# A nanobody against a Pseudomonas BetI-type repressor domain

A tryptophan near the start of the target chain stands out at this site, ringed by side chains from a nanobody's loops and framework. The target is a Pseudomonas protein containing a BetI-type transcriptional repressor C-terminal domain. All structures and outcomes here are predictions, with no measured affinities behind them.

Target sequence: MGIEGFKATWQAQIPELSKRIKANWYRQLTAVSASPTPAAATEAALIAKGYLVGLLDAEAIDEPAASLLGGYLVHIEQDVMARLGSS

Starting nanobody: DVQLVESGGGSVQAGGSLRLSCAASGRTSSILAMAWFRQAPGKEREFVVAIYRYDGYTSYADSVKGRFTISVDNAKDTVYLQMNSLKPEDTAVYYCAALLPRPGSYGFEEYWGLGTQVTVSS

Here is the predicted structure of the unmutated complex.
């Protein structure tokens, strides 16, 4: 069966974050997703971007990882904004 | 879910050019990155190039740098691979792949096309 091995190829390119960094990153994403207002979501997203820049500068992640995680953050931000703006 | 359809494969003489296309449909607004991989007969699938949607960052395998160029038309949810100065070792099935957020978690999902054959003759 080739399908399962097929799926693993790109995931192997994504760096494994340490347990502490992963928990902190997930906490940042949760703060964005749980924001009660657009202003709060924007502020939480900026804080999360700052954390991500810090990880890149400290070389805890490389540029492809930063681009991927940054895109994920924007996705979360867009999702929360759609929920808050849709009535 | 996302469906990916490659096109543009074919046969070409060494030194020639081909342009591959990958059209995405479905949950395309959630795509975080798109990539090309390739697999030659008897070899492991290998990374060729990726492009990240929200900042345009691109990453190429060393073996194709300067010869291959990825581009994207976000309005059409289509990624292109311009392959120049083709060599016999570029002969492979080329696969388009997309990374998306996994619903209900902070993980990722991969989606793959069926591939398009590229054959480069000496």
């Amino acid at each position: 069966m080739g399908i399962e091995g097929f799926k693993a190829t790109w995931q192997a390119q994504i760096p494994e974050l340490s347990k502490r960094i992963k928990a902190n990153w997930y906490r940042q994403l949760t703060a964005v997703s749980a924001s009660p207002t657009p202003a709060a979501a924007t502020e939480a997203a900026l804080i999360a971007k700052g954390y991500l820049v810090g990880l890149l500068d400290a070389e805890a992640i490389d540029e492809p990882a930063a681009s991927l995680l940054g895109g994920y953050l924007v996705h979360i931000e867009q999702d929360v904004m759609a929920r808050l703006g849709s009535s | 879910d996302v469906q990916l359809v490659e096109s543009g494969g074919g046969s070409v003489q060494a030194g020639g050019s081909l342009r591959l296309s990958c059209a995405a449909s479905g949950r395309t607004s959630s795509i975080l990155a798109m990539a090309w991989f390739r697999q030659a007969p008897g070899k492991e699938r290998e990374f060729v190039v990726a492009i990240y949607r929200y900042d345009g960052y691109t990453s190429y395998a060393d073996s194709v740098k300067g010869r291959f160029t990825i581009s994207v038309d976000n309005a059409k949810d289509t990624v292109y691979l311009q392959m120049n100065s083709l060599k016999p070792e570029d002969t492979a099935v080329y696969y388009c792949a997309a990374l998306l957020p996994r619903p209900g978690s902070y993980g990722f999902e991969e989606y793959w096309g069926l591939g398009t054959q590229v054959t480069v003759s000496s």

Numbering runs sequentially along each chain, not by an antibody scheme. Each candidate makes replacements in the best design so far and is compared with it.

## The CDR3 tip and the central contacts

What happens when CDR3 tyrosine 106 goes to glutamine? The candidate scores far below the starting design. Tyr106 packs against target Tyr26 and Leu29 and hydrogen-bonds to Thr30, whereas the glutamine version yields no reliable complex. A flexible amide probably cannot cover this largely hydrophobic patch as a ring does.

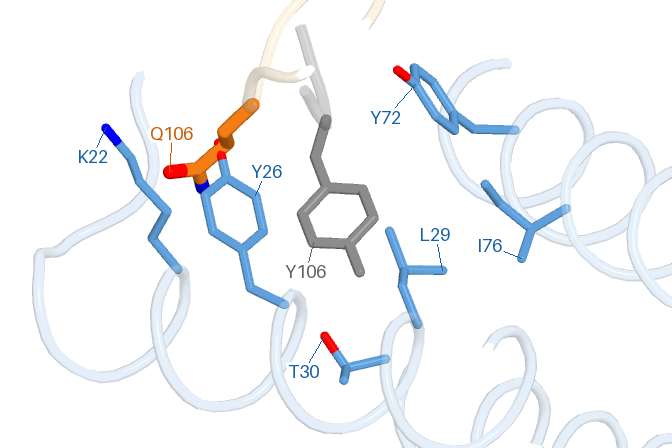
Tyrosine 106 to glutamine, overlaid on the earlier pose near Tyr26, Leu29 and Thr30, with the old side chain gray, the new one orange and target residues blue. Dashes in these pictures mark polar contacts in a single prediction; a bond that most other predictions lack is treated as absent in the text.

How about tyrosine 57 to lysine, leucine 99 to tyrosine and arginine 102 to histidine? Together they score far below the start, with no dependable pose. Originally, CDR2's Tyr57 rests on target Glu63 and Pro64, CDR3's Leu99 meets target Trp10 and Leu68, and Arg102 only grazes the target. A tyrosine at 99 may crowd the interface, but its effect is not isolated.

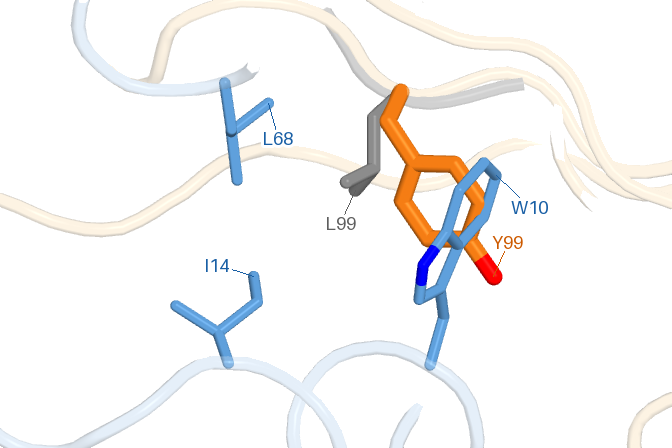
Leucine 99 to tyrosine, overlaid on the earlier pose beside target Trp10, Ile14 and Leu68.

And methionine 34 to phenylalanine, leucine 99 to tyrosine and tyrosine 106 to asparagine? This set also lands far below the start, and its placement is uncertain. CDR1's Met34 hardly reaches target Trp10, so the likelier culprits are extra bulk at 99 and the missing ring at 106.

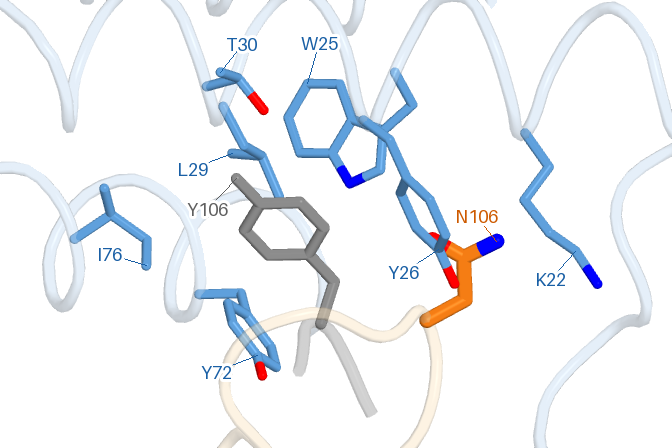
Tyrosine 106 to asparagine, overlaid on the earlier pose near target Tyr26, Leu29 and Thr30.

What comes of leucine 32 to histidine, tyrosine 52 to lysine and tyrosine 57 to glutamine? The candidate scores far below the start and finds no convincing pose. The original residues cover one target helix: Leu32 at Leu68, Gly71 and Tyr72; Tyr52 at Pro64, Ser67 and Leu68; Tyr57 at Glu63 and Pro64. Making all three more polar plausibly undoes that packing.

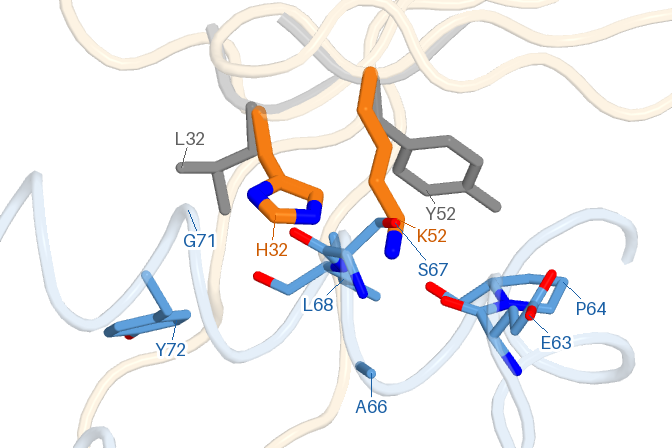
Tyrosine 52 to lysine and leucine 32 to histidine, overlaid on the earlier pose along target Pro64, Ser67, Leu68 and Tyr72.

Where do alanine 98 to valine, leucine 99 to methionine and tyrosine 106 to tryptophan lead? This CDR3 trio scores above the start and is carried forward as the best design so far. Trp106 keeps tyrosine's packing partners and a hydrogen bond to target Thr30, adds packing on Thr30, Ser33 and Ile76, and bonds through its backbone to Tyr72. Met99 adds target Gln11 to Trp10 and Leu68, while Val98 stays peripheral. Elsewhere, binder Glu110 gains a hydrogen bond to target Gln11, and binder Phe108 loses target Ile14. Broader coverage may explain the gain, though no single replacement can claim it.

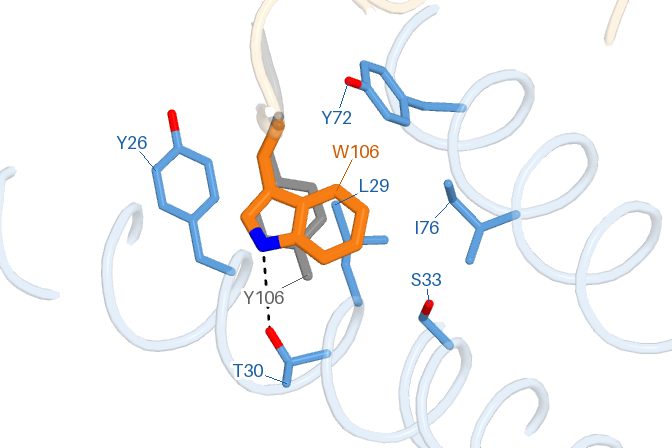
Tyrosine 106 to tryptophan among target Tyr26, Leu29, Thr30, Ser33 and Ile76.

## CDR2 and the length of CDR3

What follows from tyrosine 54 to threonine, phenylalanine 108 to leucine and glutamate 110 to aspartate? The result scores far below the best design so far. In CDR2, Tyr54 lies across target Ser67, Gly70, Gly71 and Val74, but threonine reaches only Val74. Leu108 keeps target Tyr72 and loses Leu68, while Asp110 trades Trp10 packing and hydrogen bonds to Gln11 for contact with target Phe6. The pose shifts, perhaps because three smaller side chains no longer span their gaps.

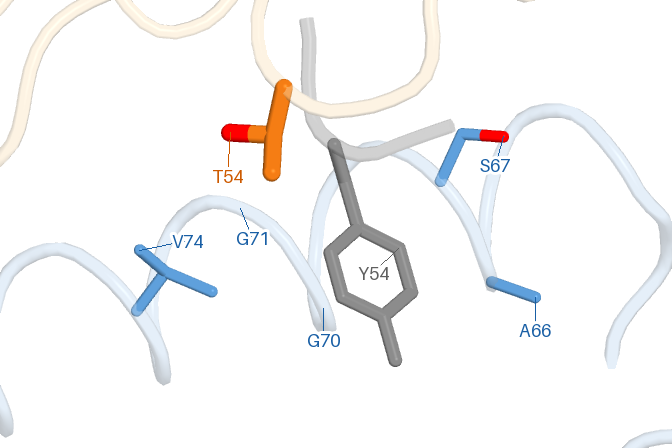
Tyrosine 54 to threonine beside target Ser67, Gly70, Gly71 and Val74.

What does tryptophan 106 to glycine do alone? It puts the candidate far below the best design so far. The indole's packing from target Tyr26 to Ile76 has no substitute, and no trustworthy complex emerges. The side chain appears to be an anchor, though glycine may also loosen the loop.

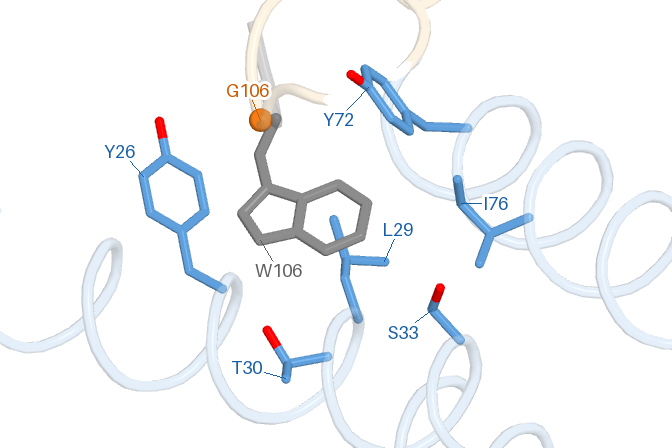
Tryptophan 106 to glycine, overlaid on the earlier pose near target Tyr26, Leu29, Thr30 and Ile76.

How do alanine 35 to tyrosine, tyrosine 52 to valine and proline 101 to threonine fare? They score far below the best design so far, leaving the binding mode unresolved. CDR1's small Ala35 sits against target Trp10, where a ring could clash. Valine may fall short of Tyr52's helix contacts, and threonine removes a rigid proline lying on target Tyr72 and His75. Any of these could contribute.

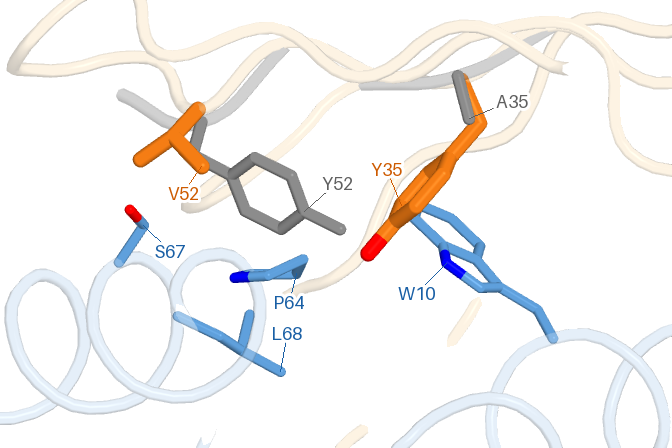
Tyrosine 52 to valine and alanine 35 to tyrosine, overlaid on the earlier pose near target Trp10, Pro64, Ser67 and Leu68.

What about tyrosine 57 to phenylalanine, serine 105 to isoleucine and glutamate 110 to glutamine? Far below the best design so far is where this candidate scores. Phe57 retains target Glu63 and Pro64, and Ile105 retains the backbone bond to target Tyr72. Gln110 still touches target Trp10 but loses the hydrogen bonds to Gln11. The pose moves, breaking Trp106's backbone bond to Tyr72 and binder Arg45's contact with target Phe6. The lost bonds may matter, but the cause remains shared.

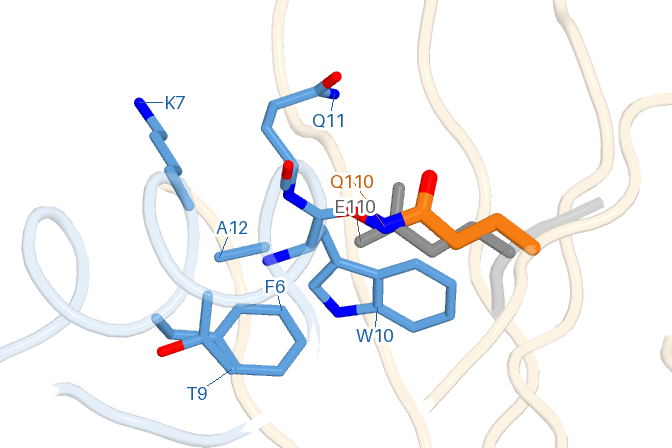
Glutamate 110 to glutamine near target Thr9, Trp10 and Gln11.

Where does tryptophan 106 to leucine leave the design? It scores below the best design so far, though less severely than glycine. Leucine keeps target Tyr26, Leu29 and the backbone bond to Tyr72, but gives up Thr30, Ser33 and Ile76. Hydrophobicity seems to do part of the job, with a broad ring and its hydrogen bond supplying the rest.

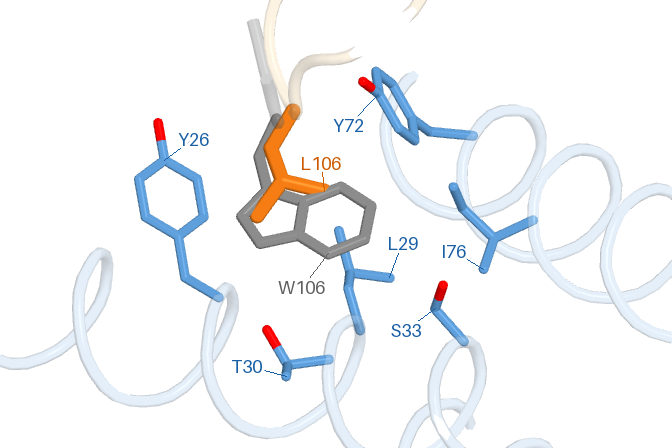
Tryptophan 106 to leucine among target Tyr26, Leu29, Thr30, Ser33 and Ile76.

## Around the target's tryptophan

What is the effect of valine 98 to tryptophan? The candidate scores below the best design so far. Both side chains merely brush target Trp10, so direct contacts explain little. Binder Glu110 gains target Thr9 but loses a hydrogen bond to Gln11, and Arg45 leaves target Phe6, suggesting that the bulk acts indirectly.

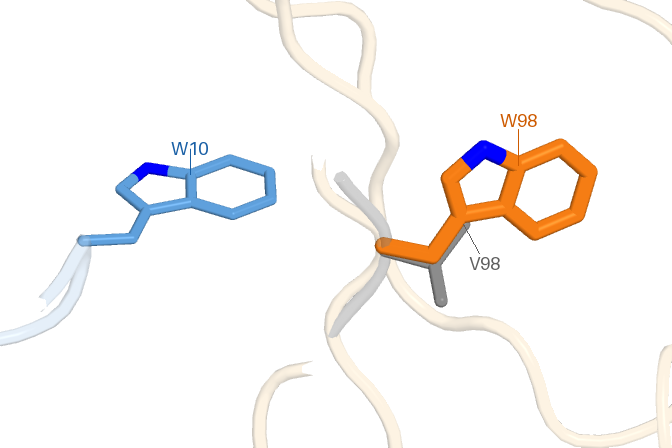
Valine 98 to tryptophan near target Trp10.

And glutamate 110 to isoleucine? This replacement falls below the best design so far. Isoleucine still packs on target Trp10, but its hydrocarbon side chain cannot reproduce glutamate's hydrogen bonds to Gln11. A new contact between framework Phe37 and target Thr9 apparently does not compensate.

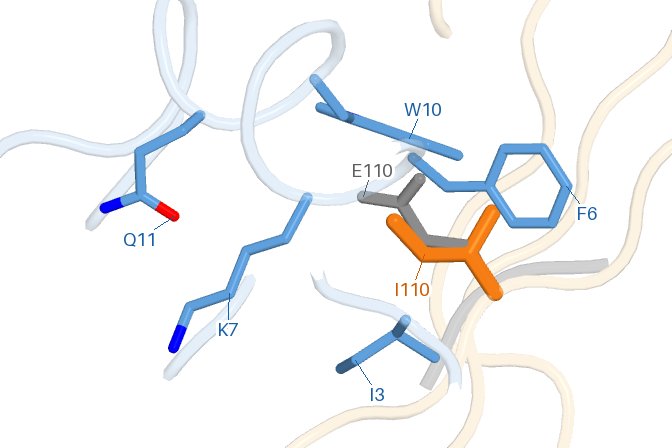
Glutamate 110 to isoleucine near target Phe6, Trp10 and Gln11.

What if proline 101 to leucine, phenylalanine 108 to leucine and glutamate 110 to leucine come together? They score far below the best design so far, without a credible pose. CDR3 loses a proline on target Tyr72 and His75, a ring on Leu68 and Tyr72, and a polar partner for Gln11. Leucine presumably cannot fill such different roles.

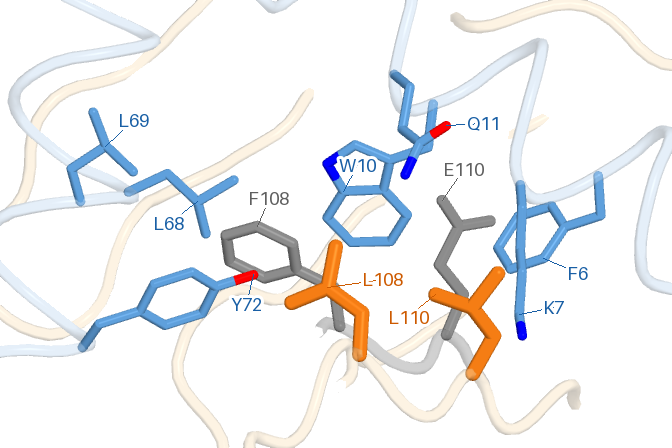
Glutamate 110 to leucine and phenylalanine 108 to leucine near target Trp10, Gln11, Leu68 and Tyr72.

## The helix face and the tryptophan's neighbours

How does tyrosine 54 to histidine compare? It scores above the best design so far and takes its place. Histidine preserves the packing on target Ser67, Gly70, Gly71 and Val74 and adds hydrogen bonds to the backbone of Ser67 and Gly71. Binder Tyr57 also picks up Ser67. The glycines leave the helix backbone exposed, which likely suits a compact ring with polar nitrogens.

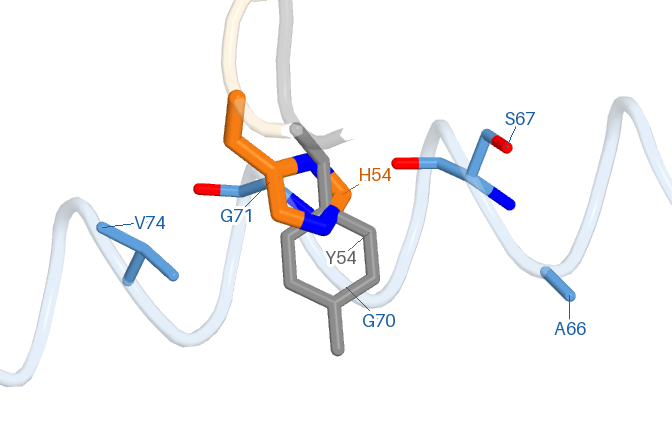
Tyrosine 54 to histidine against target Ser67, Gly70, Gly71 and Val74.

What results from histidine 54 to tyrosine, methionine 99 to leucine and glutamate 110 to aspartate? The candidate scores far below the new best design, and its pose cannot be trusted. Two replacements restore starting residues, giving up the side chains that bond to the target helix and pack on Gln11. Aspartate may be too short for glutamate's bonds to target Trp10 and Gln11, but it is not tested alone.

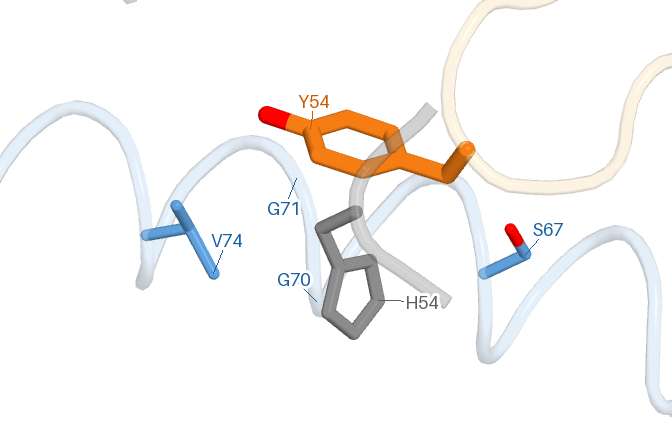
Histidine 54 to tyrosine beside target Ser67, Gly70, Gly71 and Val74.

What does alanine 35 to methionine bring? It scores far below the best design so far. Alanine's methyl group touches target Trp10, while methionine gives no well-defined complex. Together with the earlier candidate carrying tyrosine here, this suggests that the target's indole needs the room.

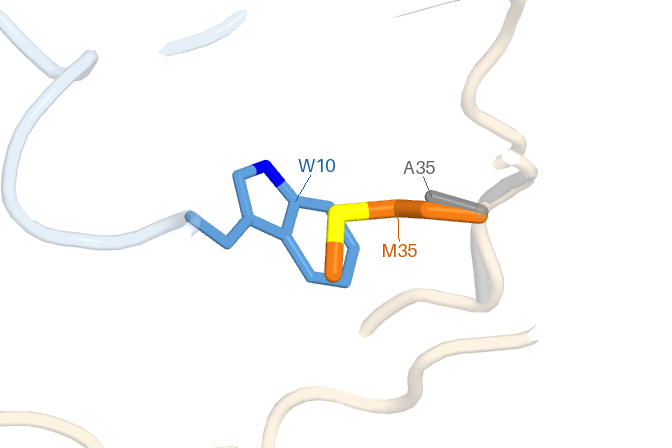
Alanine 35 to methionine, overlaid on the earlier pose beside target Trp10.

How does glutamate 110 to threonine turn out? This candidate scores below the best design so far. Threonine keeps the packing on target Trp10 but none of the hydrogen bonds to Trp10 and Gln11, while Phe37 gains target Thr9 and Trp106 gains packing on target Tyr72. Polarity alone seems insufficient without glutamate's reach and carboxylate.

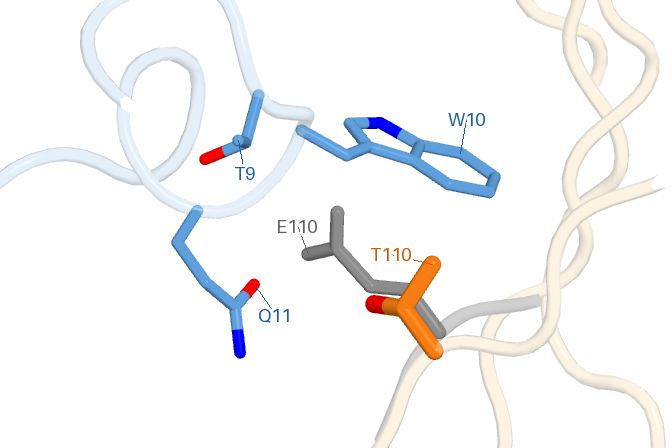
Glutamate 110 to threonine near target Thr9, Trp10 and Gln11.

## What the target wants

The best design overall carries tyrosine 54 to histidine, alanine 98 to valine, leucine 99 to methionine and tyrosine 106 to tryptophan. It scores far above the start, with a confidently predicted interface.

Final nanobody: DVQLVESGGGSVQAGGSLRLSCAASGRTSSILAMAWFRQAPGKEREFVVAIYRHDGYTSYADSVKGRFTISVDNAKDTVYLQMNSLKPEDTAVYYCAVMLPRPGSWGFEEYWGLGTQVTVSS

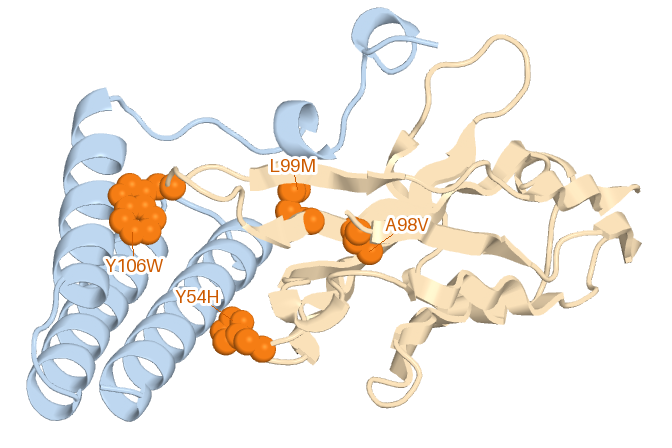
The whole final complex, with the target pale blue, the binder pale orange and side chains that differ from the start as orange spheres.

The predictions favor a large aromatic residue at binder position 106, with tryptophan spanning target Tyr26 to Ile76 and bonding to Thr30. They favor histidine at 54 against the exposed helix backbone, and glutamate at 110 for hydrogen bonds to target Trp10 and Gln11. Around Trp10, they favor a small alanine at 35, a modest side chain at 98 and an aliphatic one such as methionine at 99. Binder Leu32, Tyr52, Tyr57, Pro101 and Phe108 supply packing along the helix that seems worth keeping, although they change only in combinations. The changes to avoid, on these predictions, are shrinking 106, crowding 35 or 98, and giving up the glutamate at 110.